Q: An aspartate on a helix, reached by both antibody chains, marks this site on a DUF305 domain-containing protein from Deinococcus.

The target sequence is: MRRVALVLLLTGGAFAAGNTFQGLMDSAMMRMHAGMHAATPSGNPDRDFLTMMIPHHQGAVDAAKAELLYGKDPQVRRLAQEILTEQALEIDYMHRLLESRTAALQGQNQP

The starting antibody Fv is: VH: QVQLVQSGAEVKKPGSSVKVSCKASGGTAEHNFDHWVRQAPGQGLEWIGRIVPEFDVTNYNQKFKGRATITADKSTSTAYMELSSLRSEDTAVYYCARLAIYDGRFKEYWGQGTLVTVSS VL: QIQLTQSPSSLSASVGDRVTITCSASSSVEFIYWYQQKPGKAPKAWIYYTSILDSGVPSRFSGSGSGTDYTLTISSLQPEDFATYYCQQHTVTSVTFGGGTKVEIK

In silico complex, binder last:
Amino acid sequence: MRRVALVLLLTGGAFAAGNTFQGLMDSAMMRMHAGMHAATPSGNPDRDFLTMMIPHHQGAVDAAKAELLYGKDPQVRRLAQEILTEQALEIDYMHRLLESRTAALQGQNQP
Amino acid sequence: QVQLVQSGAEVKKPGSSVKVSCKASGGTAEHNFDHWVRQAPGQGLEWIGRIVPEFDVTNYNQKFKGRATITADKSTSTAYMELSSLRSEDTAVYYCARLAIYDGRFKEYWGQGTLVTVSS
Amino acid sequence: QIQLTQSPSSLSASVGDRVTITCSASSSVEFIYWYQQKPGKAPKAWIYYTSILDSGVPSRFSGSGSGTDYTLTISSLQPEDFATYYCQQHTVTSVTFGGGTKVEIK
Repeated sequence: MRRVALVLLLTGGAFAAGNTFQGLMDSAMMRMHAGMHAATPSGNPDRDFLTMMIPHHQGAVDAAKAELLYGKDPQVRRLAQEILTEQALEIDYMHRLLESRTAALQGQNQP
Repeated sequence: QVQLVQSGAEVKKPGSSVKVSCKASGGTAEHNFDHWVRQAPGQGLEWIGRIVPEFDVTNYNQKFKGRATITADKSTSTAYMELSSLRSEDTAVYYCARLAIYDGRFKEYWGQGTLVTVSS
Repeated sequence: QIQLTQSPSSLSASVGDRVTITCSASSSVEFIYWYQQKPGKAPKAWIYYTSILDSGVPSRFSGSGSGTDYTLTISSLQPEDFATYYCQQHTVTSVTFGGGTKVEIK
């Protein structure tokens, strides 16, 4: 049961998981919780913020996709488009900040 | 890993229309933003618009008001840009570019460009 | 609509020189993105989010700025850096490019 829902999420937003608005919203929550549970505190507030916020934002993106597939209200759909675009970019930025911060620390640790 | 292949060069008369295609192959992304950008000879880059193919959501540069139409066929992974009422100043190389999301990361791909020449 | 003004429009410099290209926005933007383009080729993403180098970009490149004023810097110019550089910004509904800066090696 859980593997089927996870596989459908991993197929890149194809309209397969749940086949309903509520099913997609439930899948968004499941993916968010899985990502937050996988985040291991490092003790560095900047890193811990980023590793927690990435899965949080993914949940919002998944919910926005559900609205764009099922929603009818133009104003709500416009808001969903804004959420989809902006938070997807923020996820990418957060990943790049994590990578850039690791590279900077390595550069500062020269003999 | 993703390749964007555009349709071939075209020569058009003023007042006509052109439709450029951009077919994506390889890779399966969670989400795509497909952009169209043009470059006139010796000039800079100019954004025409974009489509989010999964939801058929479009945004356009106001400069092309009423003349540009961007569409996508999800079943063939192909995006299209049609420009109508062509003028000589529309002579340019037209590029498609895809911002694709894989596991929360953007990757950016560009097509090879399509030269459209508008001459009387 | 936000306009991006690049300066200079072109420059010539020697290998090893420090090169700075500026990008000025007509109103405040959150990020500037930089592209490199060589003649006859499509643009390549170069610097994301003002200061983050794309994969494979040499560390002699850097980006900085905030608000309306942004820069791309090449600390020690190399022959392969001959290209035109564009700044770009985007909002939810629009994308704008700067006019480009052509860098020529003496």

How should I read the comparisons between its variants?

A: Every structure and every effect on binding here is computed, not measured. Each step is compared with the reference, the best design so far. Binder residues carry HC for heavy chain or LC for light chain, and unprefixed residues are the target's. Numbering is sequential along each chain.

Q: What happens to binding with tyrosine in place of HC Gly104?

A: It is predicted to weaken, so the start remains the reference. This CDR-H3 glycine only brushes Ile91, Asp92 and His95, and the tyrosine variant cannot be placed reliably on the target. There may be too little room for a ring.

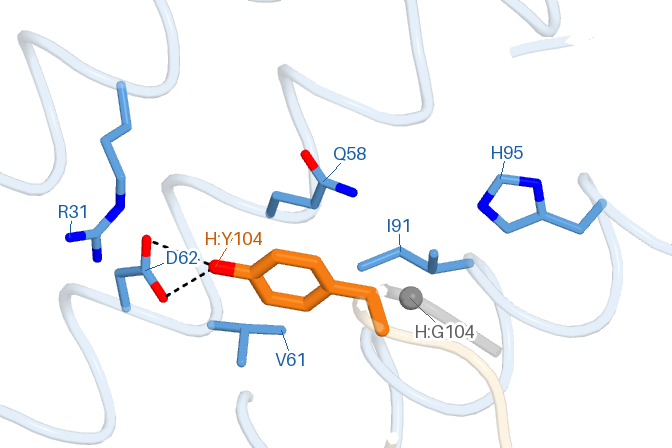
Tyrosine (orange) in place of HC Gly104 (gray), with target residues in blue, including Gln58, Ile91 and His95. Here and below, any dashes link polar atoms that lie close in one sampled model; the text counts only contacts that most of the models share.

Q: I need a binder at least as good as the reference. Does asparagine in place of LC Tyr48, with arginine in place of LC Tyr49, clear that bar?

A: No, it is predicted to fall short. Framework residue LC Tyr48 rests on Arg96. In CDR-L2, LC Tyr49 hydrogen-bonds to Asp92 and the Leu89 backbone while lying against Asp92, Tyr93 and Arg96. The variant has no dependable binding geometry. Losing that network is a plausible cause, but neither mutation can be blamed alone.

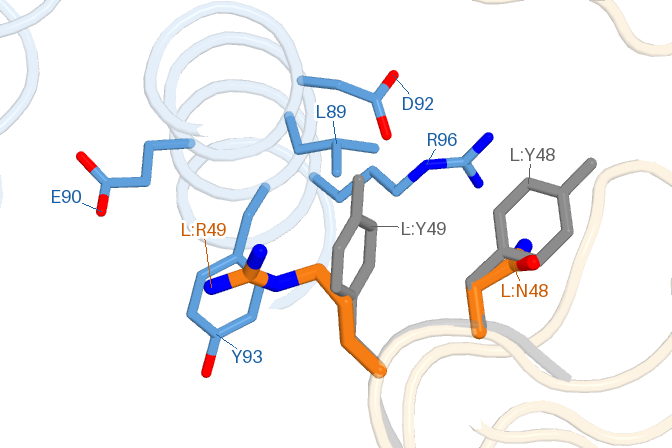
Asparagine and arginine in place of LC Tyr48 and LC Tyr49, overlaid on the earlier pose beside Asp92, Tyr93 and Arg96.

Q: Is serine in place of HC Phe33 better, worse or the same?

A: Worse, by prediction. This CDR-H1 ring only grazes Thr85, yet with serine the antibody's placement becomes uncertain. So slight a contact does not explain the result.

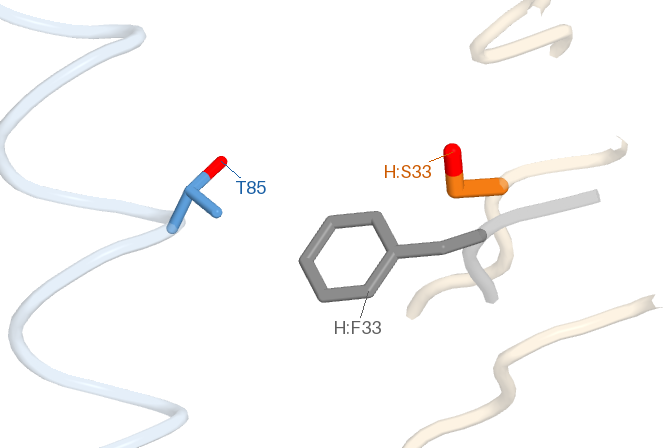
Serine in place of HC Phe33, beside Thr85.

Q: Weaker or stronger: the binder with leucine in place of HC Phe106?

A: Stronger in the prediction, and it becomes the reference. The CDR-H3 phenylalanine lies against Ala88, Leu89 and Asp92, with a backbone hydrogen bond to Asp92. Leucine gives up Ala88, keeps the rest and adds a backbone bond to Arg96, while LC His90 gains contact with Leu89. The smaller side chain may let both chains settle better against the helix.

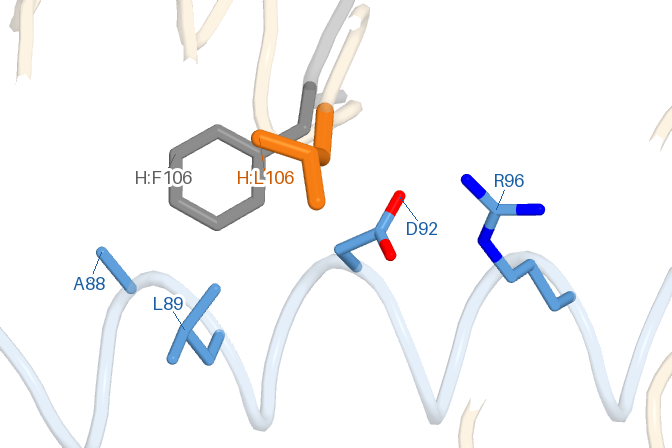
Leucine in place of HC Phe106, with Ala88, Leu89, Asp92 and Arg96.

Q: Would threonine in place of HC Phe33 be expected to raise or lower binding?

A: Neither; predicted binding is about unchanged, and the reference stays. The ring now rests on Thr85, whereas threonine makes no lasting contact. The hydrogen bonds from HC Arg50 to Thr85 and from the HC Leu106 backbone to Arg96 also go, apparently at little cost.

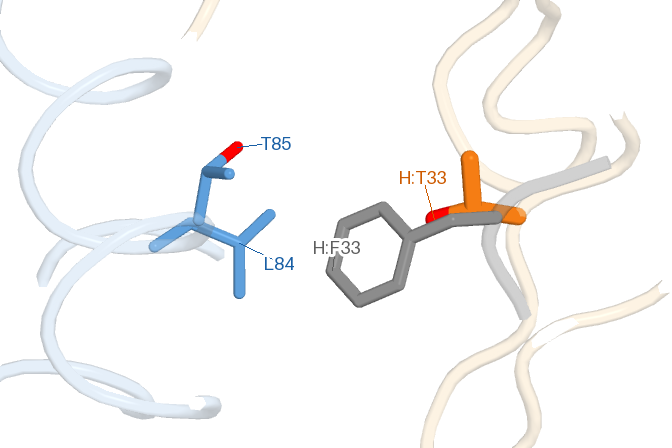
Threonine in place of HC Phe33, near Leu84 and Thr85.

Q: How would lysine in place of LC Glu30, with serine in place of LC Val92, change the interaction?

A: They are predicted to strengthen it, and both carry forward. In CDR-L1, LC Glu30 sits near the similarly negative Glu90, and lysine turns that mismatch into a salt bridge. In CDR-L3, valine touches Gln81, Glu82 and Glu86, while serine touches Glu82 and Thr85. HC Leu106 loses its backbone bond to Arg96. The charge reversal is an appealing explanation, but neither mutation is tested alone.

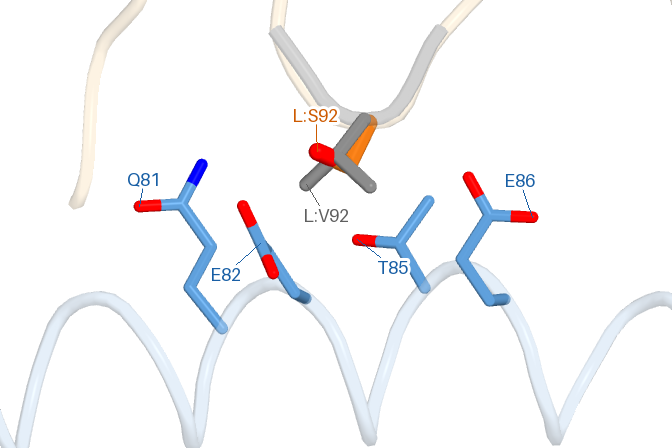
Serine in place of LC Val92, with Gln81, Glu82, Thr85 and Glu86.

Q: What happens if we go with aspartate in place of HC Glu30 and isoleucine in place of HC Phe55?

A: Predicted binding gets weaker. The CDR-H1 glutamate skims Arg31, Gln58 and Lys65, and the shorter aspartate holds no stable contact. In CDR-H2, phenylalanine covers Lys65, Leu68, Leu69 and Leu84, but isoleucine misses Leu84. HC Glu54 gains a salt bridge to Lys65, while HC His31 loses its packing on Lys65 and HC Leu106 leaves Leu89. The cost may be spread across several losses.

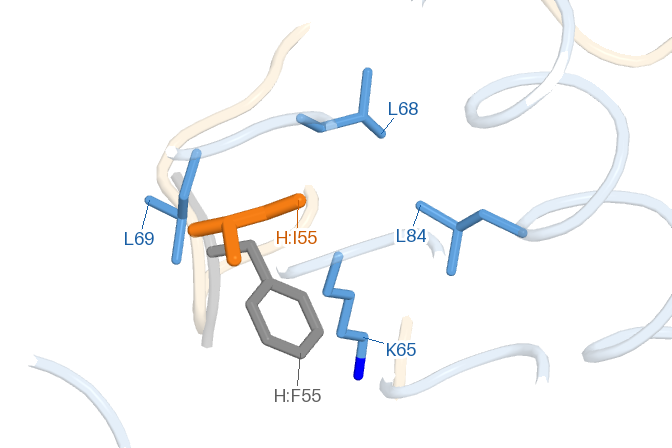
Isoleucine in place of HC Phe55, with the old binder overlaid on the new pose beside Lys65, Leu68, Leu69 and Leu84.

Q: Does methionine in place of HC Phe55 at least match the reference?

A: Yes, it is predicted to match it, without replacing it. Methionine also keeps Lys65, Leu68 and Leu69 and misses Leu84, while HC Glu30 gains a salt bridge to Arg31. A flexible hydrophobic side chain seems adequate, so losing Leu84 alone probably does not explain the previous step.

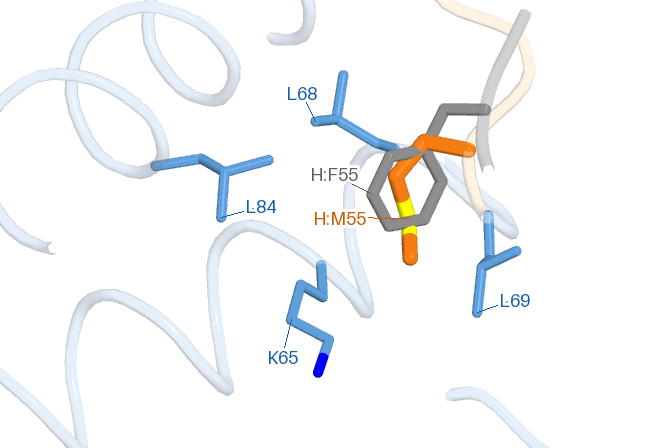
Methionine in place of HC Phe55, with Lys65, Leu68, Leu69 and Leu84.

Q: Is glycine in place of LC Leu53 better, worse or the same?

A: About the same, as modelled, so leucine stays. Either residue at this CDR-L2 position hardly reaches Arg96, leaving little contact to lose.

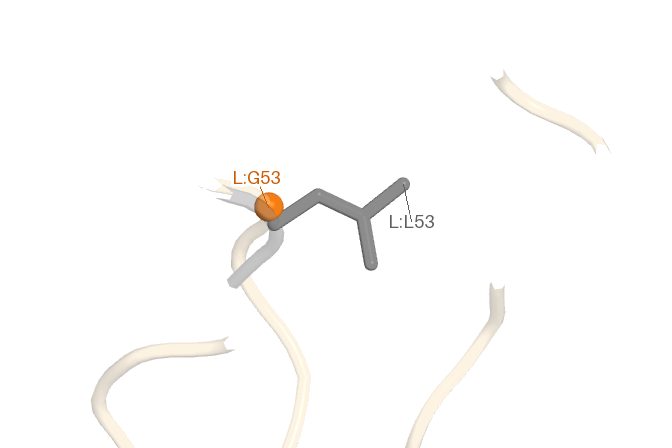
Glycine in place of LC Leu53, with no target residue close enough to show.

Q: Weaker or stronger with tyrosine in place of HC Val57?

A: Neither, by prediction, and valine stays. Tyrosine keeps this CDR-H2 position's contact with Gln81 and extends to Leu68. HC Arg50 takes over from HC Asn59 in hydrogen-bonding to Gln81, and HC Glu54 pairs with Lys65. The added contacts bring no evident benefit.

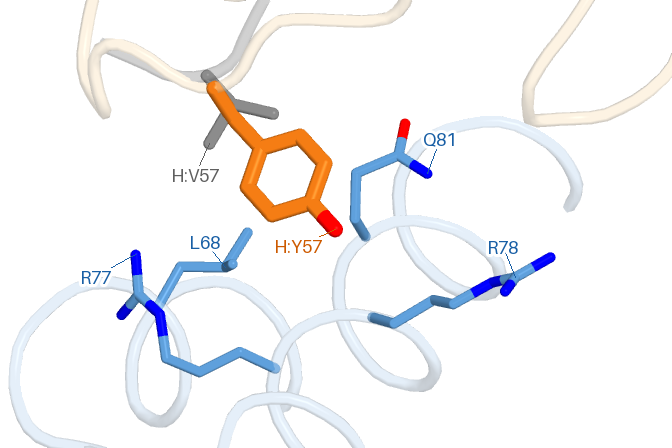
Tyrosine in place of HC Val57, with Leu68, Arg77, Arg78 and Gln81.

Q: Would leucine in place of HC Gly104 raise or lower binding?

A: It is expected to lower it. In this reference, glycine forms a backbone-to-backbone hydrogen bond with Asp92. Leucine loses that bond and touches Gln58 and Ile91, while HC Leu106 regains its backbone bond to Arg96. Together with the tyrosine result, this suggests that bulk here hinders the loop's close approach to the helix.

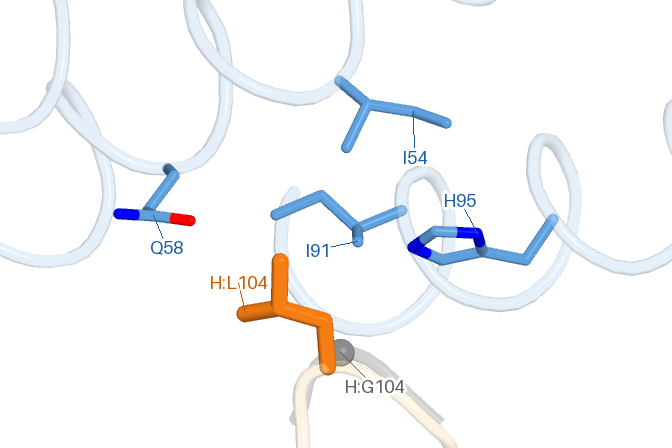
Leucine in place of HC Gly104, with Ile54, Gln58, Ile91 and His95.

Q: How would asparagine in place of LC Lys30, with glutamine in place of LC Tyr48, change the interaction?

A: They would weaken it, according to the prediction. Neutral asparagine loses the Glu90 salt bridge, and glutamine only grazes Arg96, where the ring lies firmly. HC Leu106 also slips off Leu89. Either mutation, or both, could be responsible.

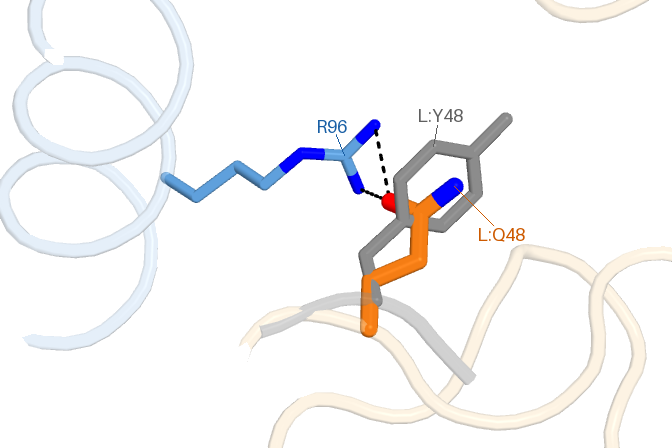
Glutamine in place of LC Tyr48, beside Arg96.

Q: What happens with lysine in place of LC Tyr49 and threonine in place of LC Ser92?

A: Predicted binding gets far weaker. No trustworthy arrangement of the complex emerges, so new contacts are unknown. Lysine cannot reproduce the ring's fit against Asp92, Tyr93 and Arg96, and might repel that arginine. Threonine looks a milder change beside Glu82 and Thr85, but its share is not isolated.

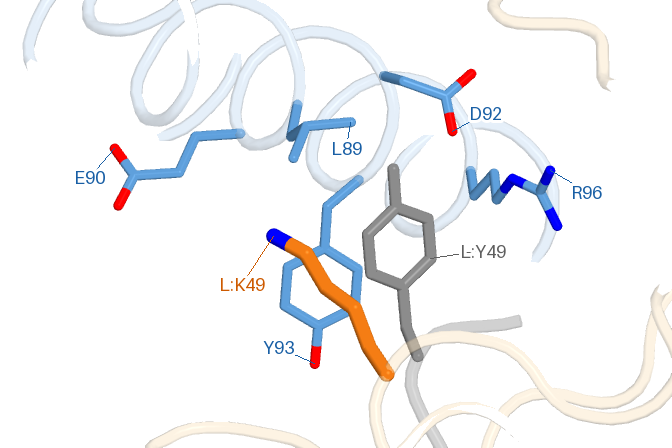
Lysine in place of LC Tyr49, with Leu89, Glu90, Asp92, Tyr93 and Arg96.

Q: Does phenylalanine in place of HC Ile101 clear the bar set by the reference?

A: Yes, it is predicted to surpass it and becomes the new reference. The CDR-H3 isoleucine scarcely meets Ala88, whereas phenylalanine lies against both Ala88 and Leu89, although HC Leu106 gives up Leu89. The longer, flat side chain probably covers this nonpolar patch better.

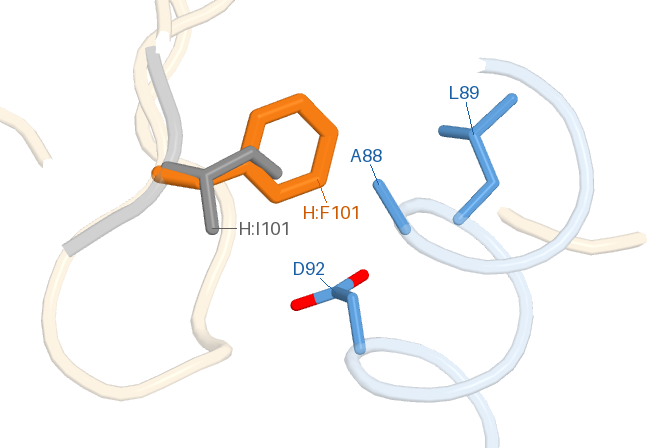
Phenylalanine in place of HC Ile101, with Ala88, Leu89 and Asp92.

Q: Better, worse or the same with tyrosine in place of both HC Phe101 and LC Ile52?

A: About the same in the prediction, so neither is kept. Each tyrosine retains its predecessor's partners: Ala88 and Leu89 for CDR-H3, Tyr93 and Arg96 for CDR-L2. LC Tyr49 gains packing on Leu89, and HC His31 loses Ala88. Both sites seem to have room for tyrosine.

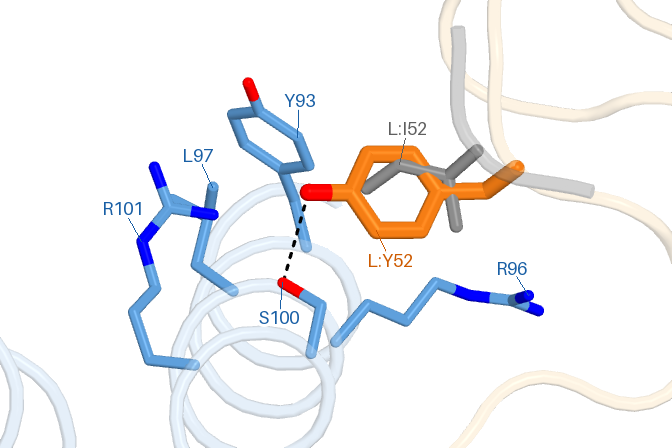
Tyrosine in place of LC Ile52, with target residues including Tyr93, Arg96 and Leu97.

Q: Weaker or stronger with aspartate in place of LC Thr93?

A: Neither, as computed, and threonine stays. This CDR-L3 position exchanges packing on Arg78 for a salt bridge with it, while LC Ser92 loses Thr85. The charge pair may only just repay the cost of shedding water.

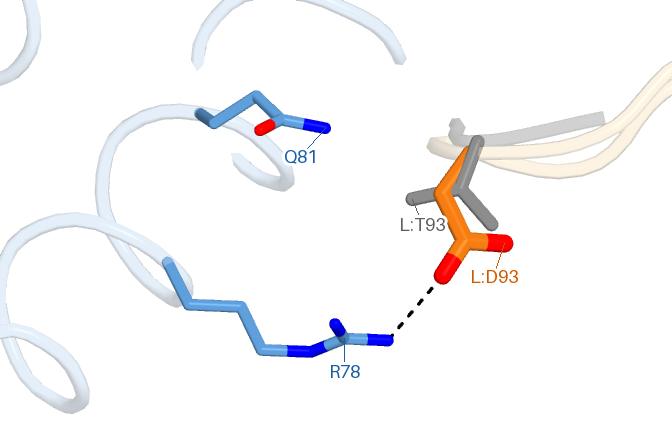
Aspartate in place of LC Thr93, with Arg78 and Gln81.

Q: Would asparagine in place of HC Phe33 raise or lower binding?

A: It is expected to leave binding about unchanged, so the reference stands. The ring here touches Leu84 and Thr85, and asparagine holds neither. HC Val57 gains Leu68, while HC Glu30 loses a backbone bond to Lys65 and HC His31 loses Ala88. As with threonine, the ring's contacts appear dispensable.

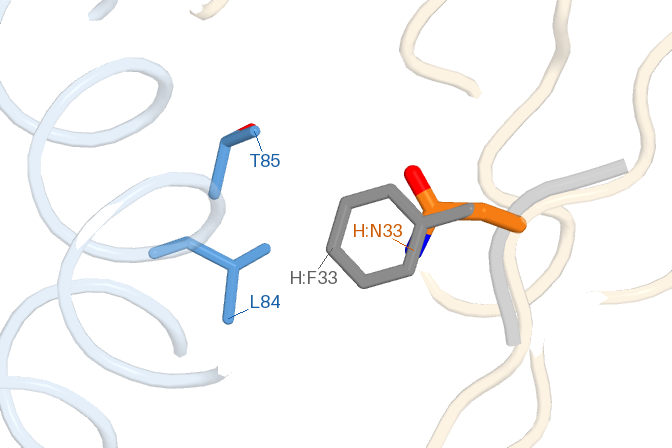
Asparagine in place of HC Phe33, near Leu84 and Thr85.

Q: How would leucine in place of HC His31 change the interaction?

A: It is predicted to strengthen it, and leucine is kept. The CDR-H1 histidine hydrogen-bonds to Lys65 and touches Lys65, Leu84 and Ala88. Leucine retains only Leu84, and HC Arg50 loses its bond to Thr85. A nonpolar neighbour may suit Leu84 better, but the contacts alone do not explain the gain.

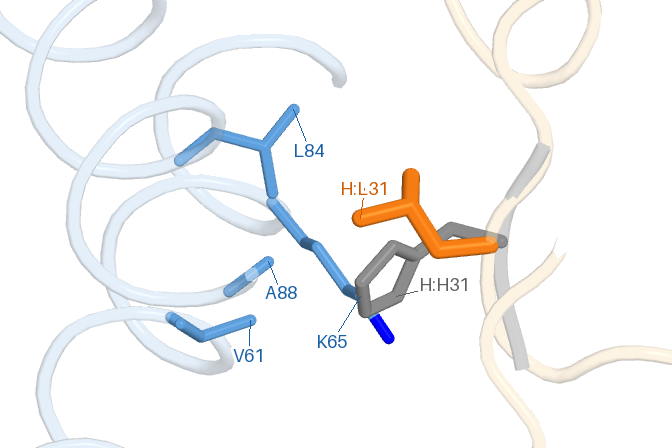
Leucine in place of HC His31, with Val61, Lys65, Leu84 and Ala88.

Q: Which design ranks best overall?

A: The one combining HC Leu31, HC Phe101, HC Leu106, LC Lys30 and LC Ser92. Its predicted binding is far better than the start's, and its interface is modelled with confidence.

Its sequence is: VH: QVQLVQSGAEVKKPGSSVKVSCKASGGTAELNFDHWVRQAPGQGLEWIGRIVPEFDVTNYNQKFKGRATITADKSTSTAYMELSSLRSEDTAVYYCARLAFYDGRLKEYWGQGTLVTVSS VL: QIQLTQSPSSLSASVGDRVTITCSASSSVKFIYWYQQKPGKAPKAWIYYTSILDSGVPSRFSGSGSGTDYTLTISSLQPEDFATYYCQQHTSTSVTFGGGTKVEIK

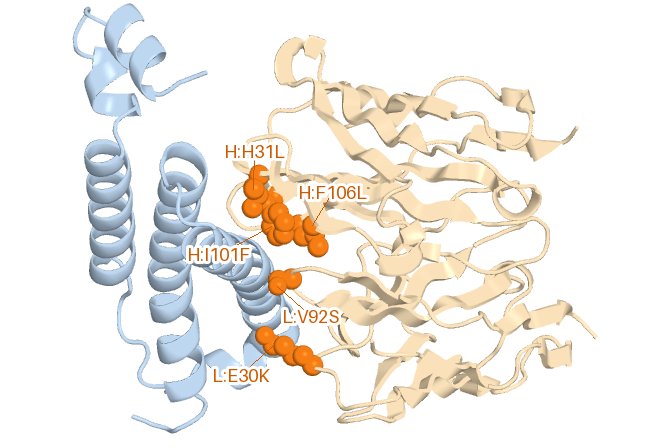
The whole final complex, with the target pale blue, the binder pale orange and side chains differing from the start as orange spheres.

Q: What does this target want from a binder?

A: The predictions favor a close backbone approach to Asp92, through glycine at HC 104 and leucine at HC 106. They also favor nonpolar cover nearby: an aromatic ring at HC 101 over Ala88 and Leu89, leucine at HC 31 against Leu84, and phenylalanine or methionine at HC 55 over Leu68 and Leu69.

The favored designs keep LC Tyr48 and LC Tyr49 against Arg96, with the latter also bonding to Asp92. They set LC Lys30 opposite Glu90 and the small LC Ser92 by Glu82, though the evidence for these four positions comes from paired mutations. Salt bridges from HC Glu30 to Arg31 and HC Arg105 to Glu99 add to the modelled charge match.

The predictions argue against bulk at HC 104 and against combinations that strip out those light-chain tyrosines. HC 33 tolerates threonine or asparagine in improved backgrounds, though serine fares worse in the starting one. Extra contacts at HC 57 or LC 93 bring no predicted gain.